The target is a DB domain-containing protein (DB being a domain of unknown function) from Rhabditida: MKACCARQTTADKECKKKFCGFNAINQNNILHFLNMCSPRNDTVRLMWDCASSKRDHVQCCKKKNVLPACMPYCQASHRTPIDYLNHLICLQNFNTIRDCFKDYLNGNPNIYGDQ

The starting design is an 89-residue minibinder: MTDEEKLEILKRQTHQLIHLIVLFASESVDKDEFFRKLARNLSKAKSLEELREFLRELIVEARKNFSPEEADVLKDIEVVINILKRQAN

Computed backbone of the complex, before any changes:
Amino acid sequence: MKACCARQTTADKECKKKFCGFNAINQNNILHFLNMCSPRNDTVRLMWDCASSKRDHVQCCKKKNVLPACMPYCQASHRTPIDYLNHLICLQNFNTIRDCFKDYLNGNPNIYGDQ
Amino acid sequence: MTDEEKLEILKRQTHQLIHLIVLFASESVDKDEFFRKLARNLSKAKSLEELREFLRELIVEARKNFSPEEADVLKDIEVVINILKRQAN
């Protein structure tokens, strides 16, 4: 994940430093990430692309009981989290969605082909 | 966008925020009763001014019922409440 964030040169440097990493972001601080980073250019979308690998994780999310209304966050090519005020209920699923992203990236190169 | 359309958008967002507040409420709180109280009081807001008043009361209710271990989450929820209040102007 960090190698991908390093290539996102237009993403906010403080946000990348604080939140780039599957161990750096969780259900308890995701709202802080969204509040801090949503007004900073395209930072949230760019970091989400790195986390999700821009892949469809719907099968993993369904298996782990992510709310049906929250499936757009598992389909990372769709909505950017910049409209998170419309999906606040989905933050309770964040750790589950994050773990789906982590499991995929553990077995695959990132969107730039880095191992 | 009309004030009525804006009110409906902000009330939907506020309703979802109530779910999040109840999620992080203290284990001693009856979460079903707390949700129903907040949702009922939200439904009474029929203007942007009344919604702003509900959002002020929501800060008080969240502080009263929040788990002490989730103090950082509470601070972030207060940020969201203040964003919604500003949008209701």

The site has two parts. One runs from target Gln27 and Asn28, in a loop, to helical Leu31, His32 and Asn35. The other spans Asp83 to Gln92, a mostly helical stretch rich in hydrophobic side chains. The binder's first helix faces mainly this second part, while its fourth helix and the preceding loop face the first. All structures and outcomes described here are computed predictions, not measurements.

## Variant 1: Gln13 to Val

Where binder glutamine 13 is changed to valine, predicted affinity falls sharply. Gln13, in the first helix, lies against target Leu85 and hydrogen bonds to Asn86. With valine, the complex cannot be modelled reliably. A short, branched side chain without a polar tip probably lacks both the reach and the chemistry to engage Asn86.

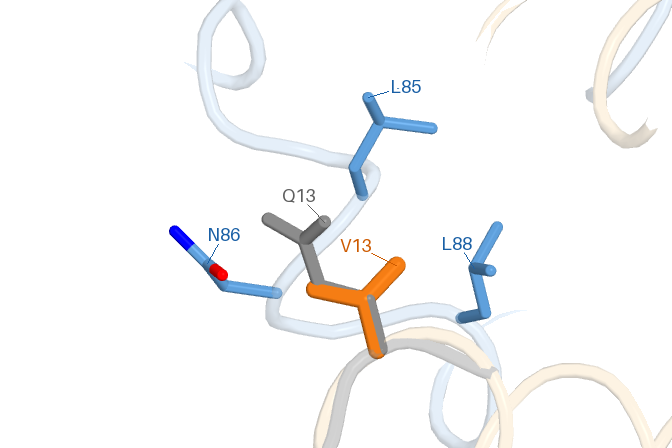
Gln13 to Val, overlaid on the earlier pose near target Leu85, Asn86 and Leu88, with the old side chain gray, the new one orange and target residues blue. Here and below, any dashes link polar atoms that lie close in one sampled model; the text goes by what most predictions agree on, which may be fewer bonds.

## Variant 2: Val79 to His

For valine 79 to histidine, the predicted verdict is an improved binder. Both side chains rest against target Asn35 from the fourth helix, and binder Glu70 loses its hydrogen bond to target Asn28. The contacts do not explain the gain, though a polar ring may suit the Asn35 amide better than valine does. His79 is carried forward.

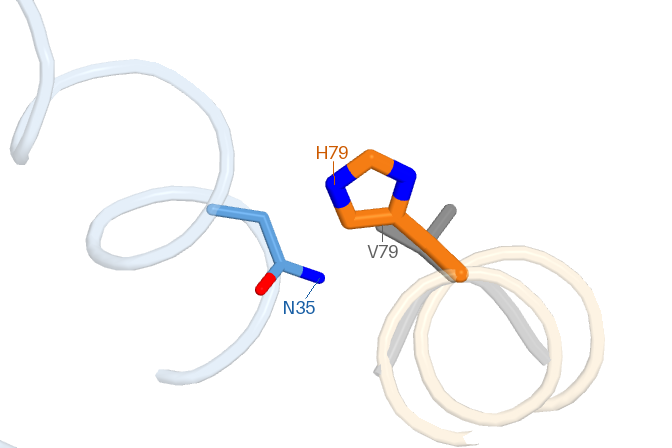
Val79 to His, beside target Asn35.

## Variant 3: Phe24 to Asn

Set against the running best, the phenylalanine 24 to asparagine variant is predicted to bind far less well. Phe24, in the first helix, only grazes target Gln27 and Asn28, yet replacing it leaves no dependable binding arrangement. The ring may matter more for supporting the binder's own structure than its light contact suggests.

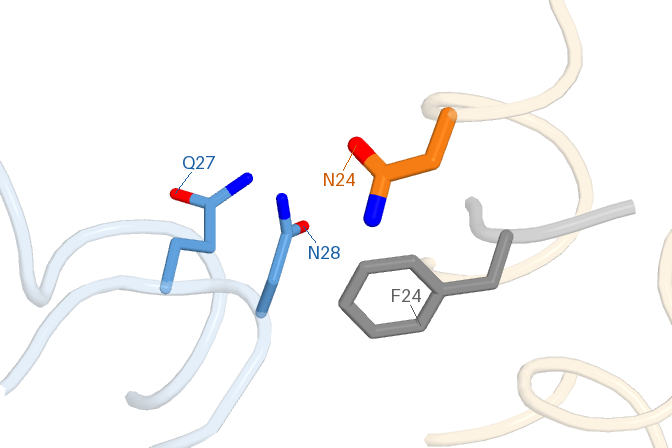
Phe24 to Asn, overlaid on the earlier pose near target Gln27 and Asn28.

## Variant 4: Phe24 to Gly

The next substitution is phenylalanine 24 to glycine, and the result is expected to be a much looser binder than the running best. Again the placement on the target becomes uncertain. Glycine removes the side chain near target Gln27 and Asn28 and tends to destabilize helices. Together with the asparagine result, this suggests a need for hydrophobic bulk.

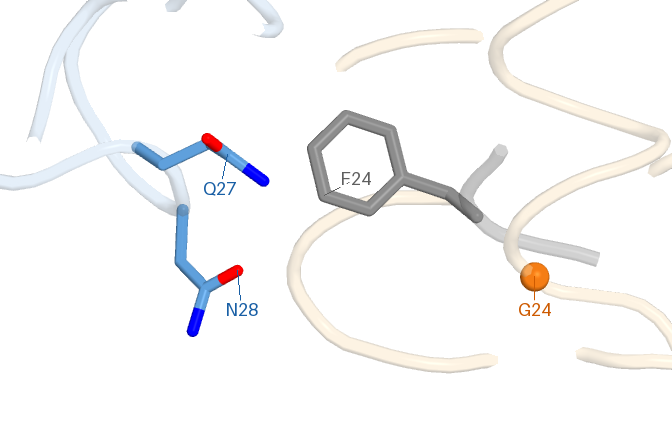
Phe24 to Gly, overlaid on the earlier pose near target Gln27 and Asn28.

## Variant 5: Leu17 to Phe, Leu23 to His

Here the binder carries leucine 17 to phenylalanine and leucine 23 to histidine, and it badly underperforms the running best in predicted binding. The two first-helix leucines meet target Leu88 and Gln92, respectively, whereas the variant yields no trustworthy complex. Phenylalanine might crowd Leu88, or histidine might offer too polar a surface, but their effects cannot be separated.

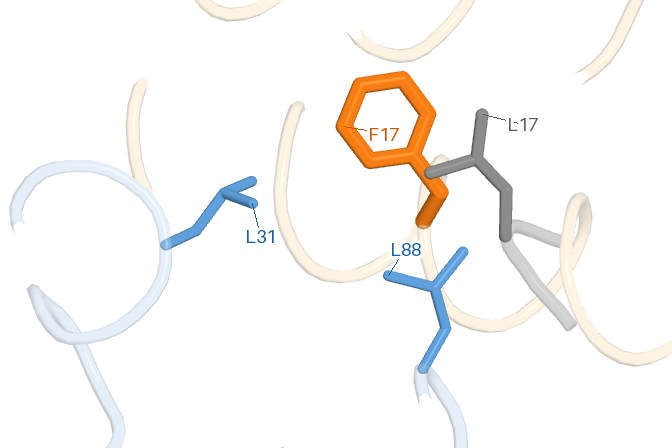
Leu17 to Phe, near target Leu31 and Leu88.

## Variant 6: Val80 to Glu

Valine 80 to glutamate greatly weakens predicted binding. Val80, in the fourth helix, sits against target Leu31, and with glutamate the binder has no reliable placement. The likely cost is putting a carboxylate in hydrophobic surroundings, where it must shed water without gaining a charged partner.

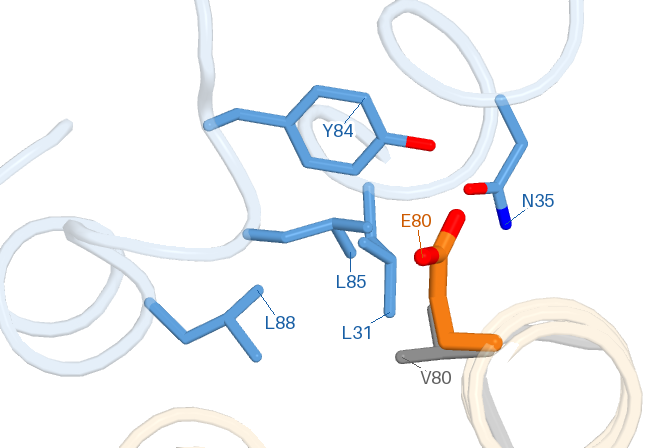
Val80 to Glu, overlaid on the earlier pose near target Leu31, Asn35, Tyr84, Leu85 and Leu88.

## Variant 7: Glu70 to Lys

Where glutamate 70 becomes lysine, predicted affinity climbs. In the running best, this loop glutamate has no lasting contact with the target, while lysine just brushes target Asn28. So light a touch hardly explains the gain, and the reversal of charge may contribute. Lys70 joins His79 in the running best.

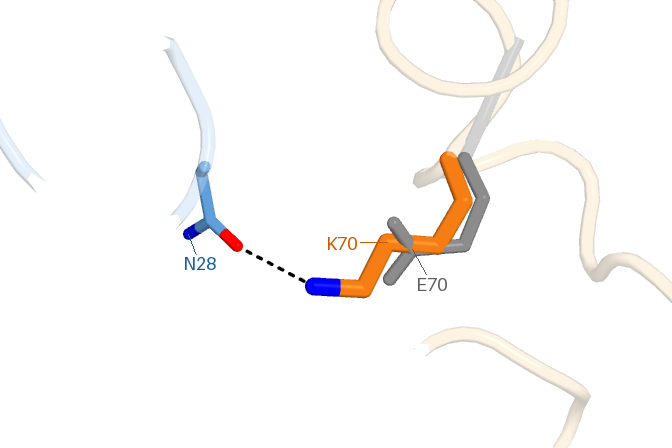
Glu70 to Lys, beside target Asn28.

## Variant 8: Ala71 to Lys

For alanine 71 to lysine, the computed verdict is a roughly equivalent binder. Neither side chain at this fourth-helix position consistently reaches the target. Elsewhere, binder Ile77 settles against target Leu31 and Phe24 eases away from target Asn28. The added charge apparently has little to act on, and Ala71 stays.

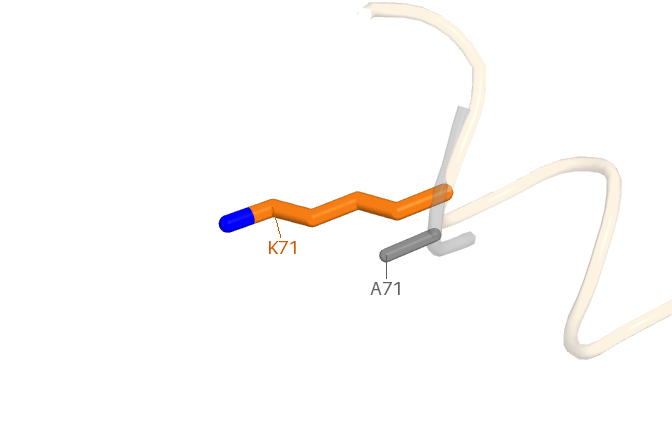
Ala71 to Lys, with no target residue close enough to be drawn.

## Variant 9: Leu17 to Glu, Ile77 to Thr

When leucine 17 to glutamate and isoleucine 77 to threonine are compared together with the running best, predicted binding is far inferior. Leu17 covers target Leu88, and Ile77, in the fourth helix, skims target Leu31. No credible complex emerges for the variant. Both substitutions bring polar groups toward target leucines, and either could be responsible.

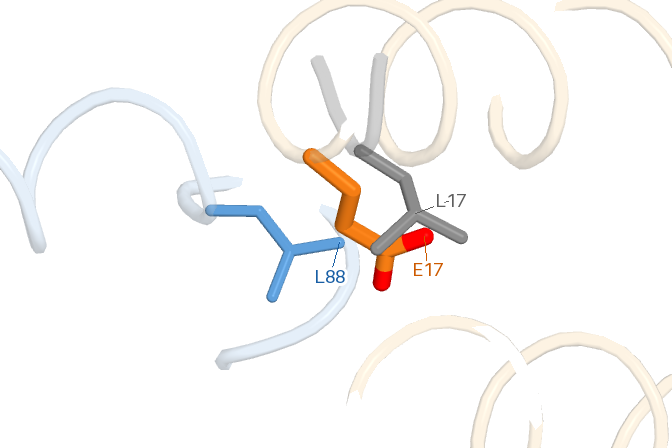
Leu17 to Glu, overlaid on the earlier pose near target Leu88.

## Variant 10: Arg12 to Lys

With arginine 12 to lysine under evaluation, the binder is expected to hold the target about as tightly as the running best. Arg12, in the first helix, makes only glancing contact with target Asn86, and lysine keeps the charge but lets that contact go. The touch appears dispensable. Arg12 is retained.

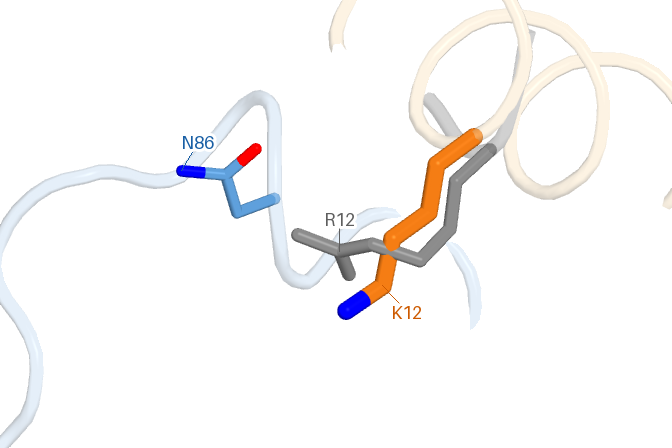
Arg12 to Lys, near target Asn86.

## Variant 11: Gln13 to Tyr, Phe24 to Asn

This binder carries glutamine 13 to tyrosine and phenylalanine 24 to asparagine, and it falls far short of the running best in modelled binding. Gln13 engages target Leu85 and Asn86, and Phe24 now rests on Gln27 and Asn28. The variant's position on the target is unresolved. Because Asn24 alone had the same effect earlier, this says little about tyrosine.

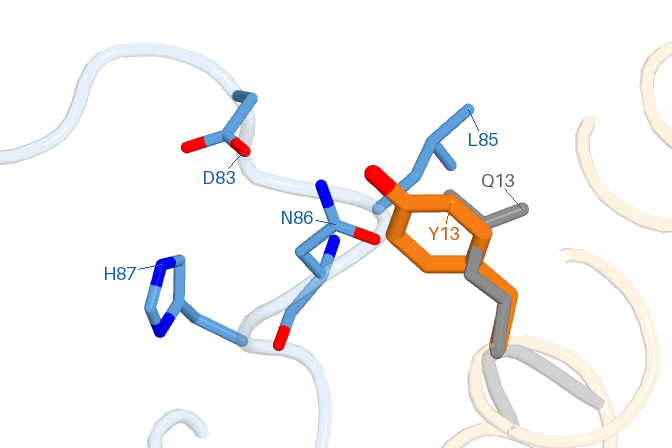
Gln13 to Tyr, overlaid on the earlier pose near target Asp83, Leu85, Asn86 and His87.

## Variant 12: Ile9 to Phe

Isoleucine 9 to phenylalanine weakens predicted binding. Ile9, in the first helix, just reaches target Asn86, while phenylalanine presses against it more fully. Extra contact is no benefit here, perhaps because the ring shields a polar amide from water without offering it a conventional hydrogen bond.

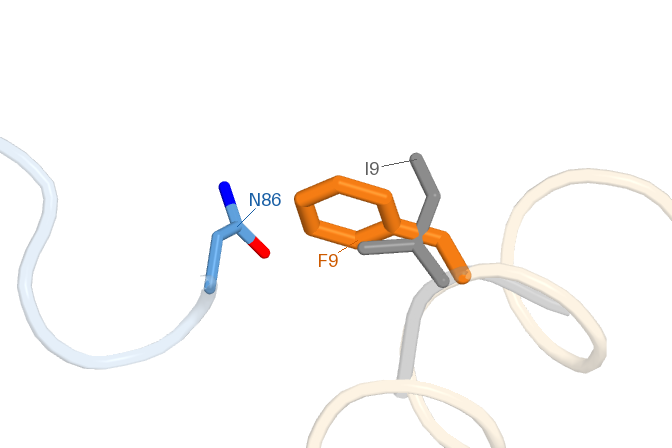
Ile9 to Phe, beside target Asn86.

## Variant 13: Asp76 to Asn

Where aspartate 76 is replaced by asparagine, predicted affinity is largely preserved. Both fourth-helix residues lie against target Leu31 and His32 and keep a backbone hydrogen bond with Asn35. Asparagine trades aspartate's hydrogen bond to His32 for one to Asn35. The exchange appears even, suggesting that the negative charge is not essential. Asp76 remains.

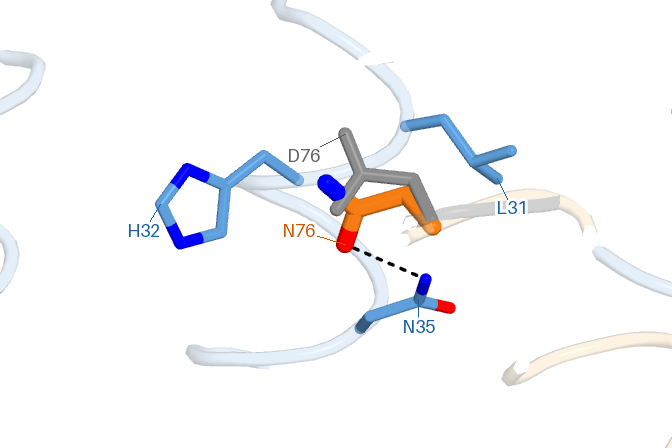
Asp76 to Asn, beside target Leu31, His32 and Asn35.

## Variant 14: Arg12 to Glu

For arginine 12 to glutamate, the predicted verdict is a binder about equal to the running best. Like lysine, glutamate gives up the faint contact with target Asn86. Since even reversing the charge matters little, this side chain probably faces mostly solvent. The substitution is not kept.

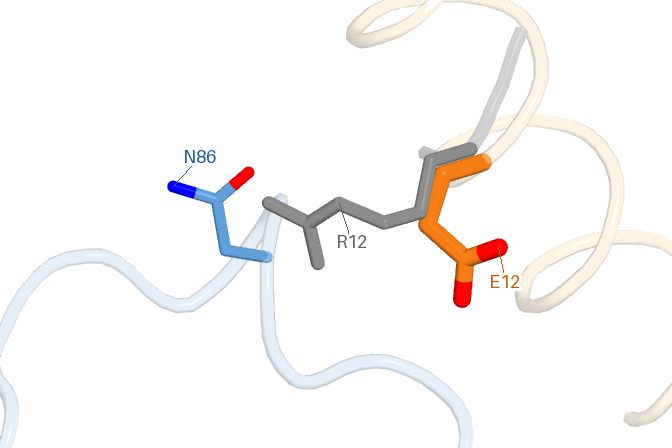
Arg12 to Glu, near target Asn86.

## Variant 15: Gln16 to Met, Leu23 to Ile

The variant combining glutamine 16 to methionine with leucine 23 to isoleucine is set against the running best, and its predicted binding is much poorer. From the first helix, Gln16 hydrogen bonds to the target backbone at Asn86, Leu88 and Ile89 and lies against His87 and Ile89. Methionine only rests on Asn86. Ile23 keeps the contact with target Gln92, while binder Phe24 loses Asn28. The lost hydrogen bonds are the likeliest cause, though neither substitution is tested alone.

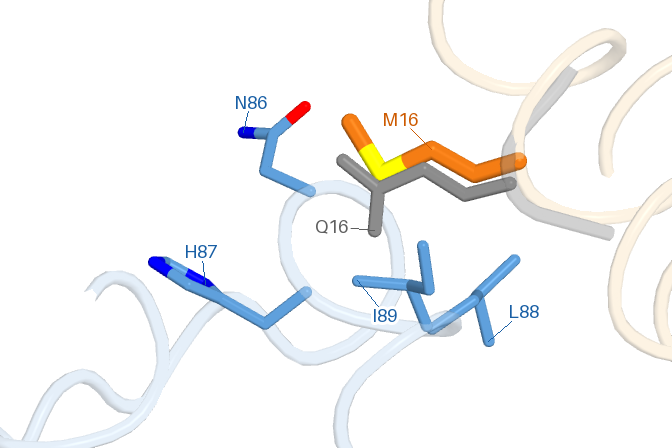
Gln16 to Met, beside target Asn86, His87, Leu88 and Ile89.

## Variant 16: Arg12 to His

Arginine 12 to histidine is evaluated next, and the binder is predicted to be about as tight as the running best. Histidine rests on target Asn86 and hydrogen bonds to its backbone. Meanwhile binder Gln16 loses its own bond to that backbone and its contact with His87, leaning on Asn86 instead. The new bond seems merely to replace the old one, and Arg12 stays.

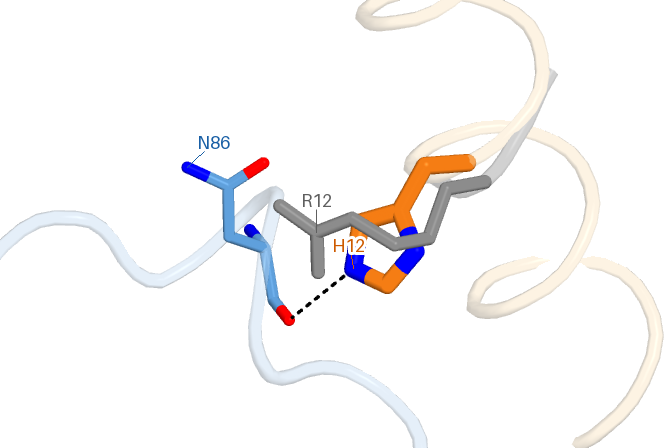
Arg12 to His, beside target Asn86.

## Variant 17: Leu20 to Ile, Val80 to His

Carrying leucine 20 to isoleucine and valine 80 to histidine, this binder trails the running best by a wide margin in computed binding. Leu20, in the first helix, meets target Leu88 and Leu91, and Val80 meets Leu31. The variant cannot be placed with confidence. Histidine, like glutamate, may be too large or polar for position 80, but isoleucine's different branching could also spoil the fit.

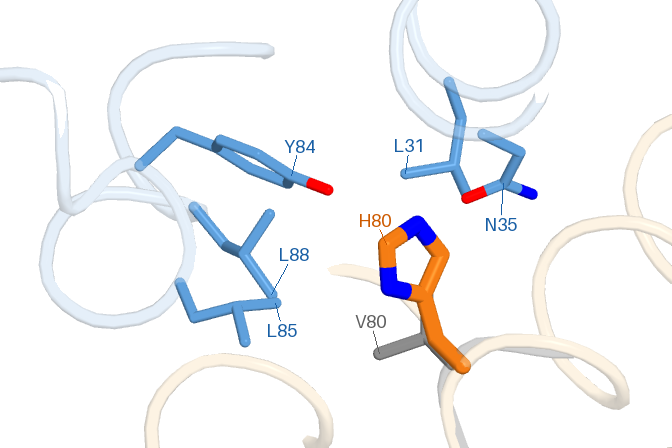
Val80 to His, near target Leu31, Asn35, Tyr84, Leu85 and Leu88.

## Variant 18: Gln13 to Arg, Leu23 to Phe

Glutamine 13 to arginine, together with leucine 23 to phenylalanine, improves predicted binding. Arg13 preserves glutamine's contact with target Leu85 and hydrogen bond to Asn86, lies along Asn86 as well, and adds a salt bridge to Asp83. It has the length and polar tip that valine lacks. Phe23 keeps the contact with target Gln92 and extends to Gln27, touching both parts of the site. Either or both may supply the gain, and both are carried forward.

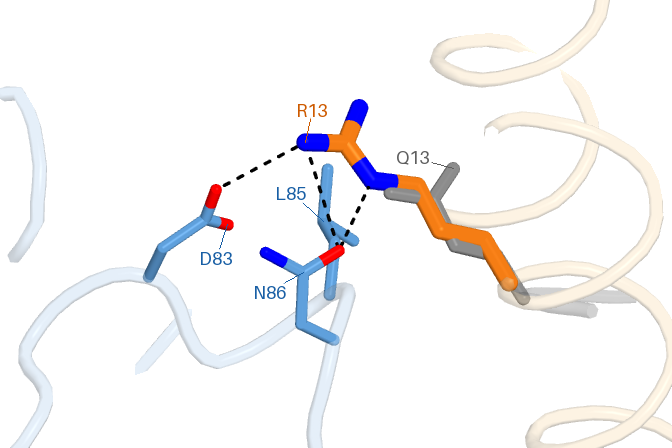
Gln13 to Arg, beside target Asp83, Leu85 and Asn86.

## Variant 19: Ile77 to Trp

Where isoleucine 77 becomes tryptophan, predicted affinity drops steeply. Ile77 only skims target Leu31, whereas tryptophan lies against Leu31 and Leu91. Binder Leu20 gains contact with target Ile89 and Gln92, but Leu17 loses Leu88, and Lys70 loses the hydrogen bond it makes to Asn28 in the running best. The bulky ring probably forces the interface out of its earlier fit. Ile77 is retained.

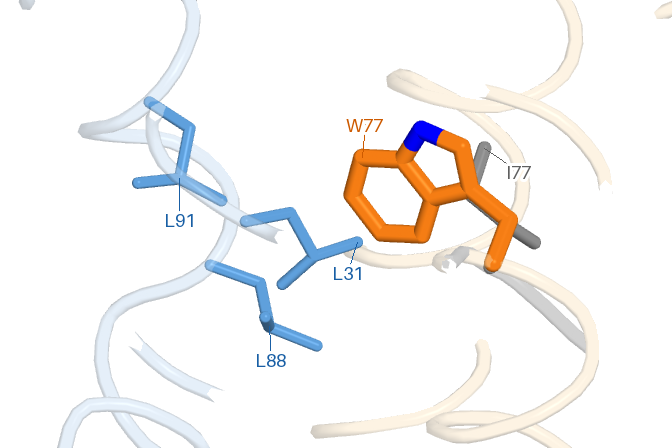
Ile77 to Trp, beside target Leu31, Leu88 and Leu91.

## The final design

The overall best is variant 18, which carries Arg13, Phe23, Lys70 and His79. Its interface is modelled with confidence, and it is predicted to bind far better than the starting design.

Its sequence is: MTDEEKLEILKRRTHQLIHLIVFFASESVDKDEFFRKLARNLSKAKSLEELREFLRELIVEARKNFSPEKADVLKDIEHVINILKRQAN

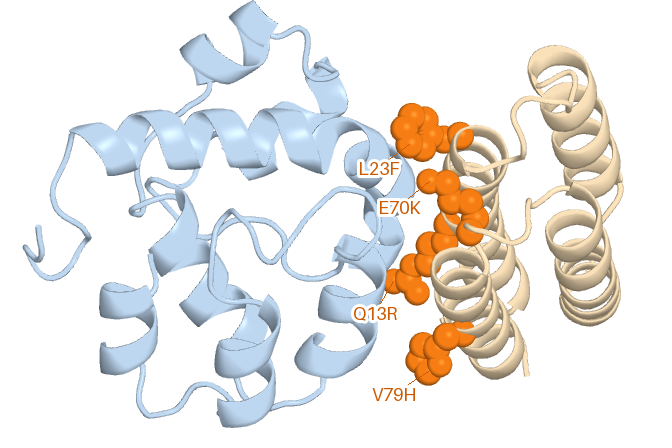
The whole final complex, with the target pale blue, the binder pale orange and the side chains that differ from the start as orange spheres.

## What this target wants

The predictions favor a hydrophobic center of moderately sized side chains, with binder Leu17, Leu20 and Val80 meeting target Leu88, Leu91 and Leu31, and Ile77 alongside. Glutamate at 80 and tryptophan at 77 are strongly disfavored. The evidence for 17 and 20 is less direct, since they change only in pairs with other positions.

Around that center, the predictions favor a long hydrogen-bonding side chain at binder position 13, with arginine reaching target Asp83, and glutamine at 16 to engage the target backbone. Phenylalanine at 24 is far preferable to asparagine or glycine, and Phe23, paired with Arg13, suits target Gln27 and Gln92. Near target Asn28, His32 and Asn35, the preferred binder residues are lysine at 70, aspartate or asparagine at 76, and histidine at 79.

Binder positions 12 and 71 tolerate the substitutions tried, without benefit. The changes to avoid are valine at 13, loss of bulk at 24, charge in the hydrophobic center, and large rings at 9 or 77, which add contact yet lower predicted affinity.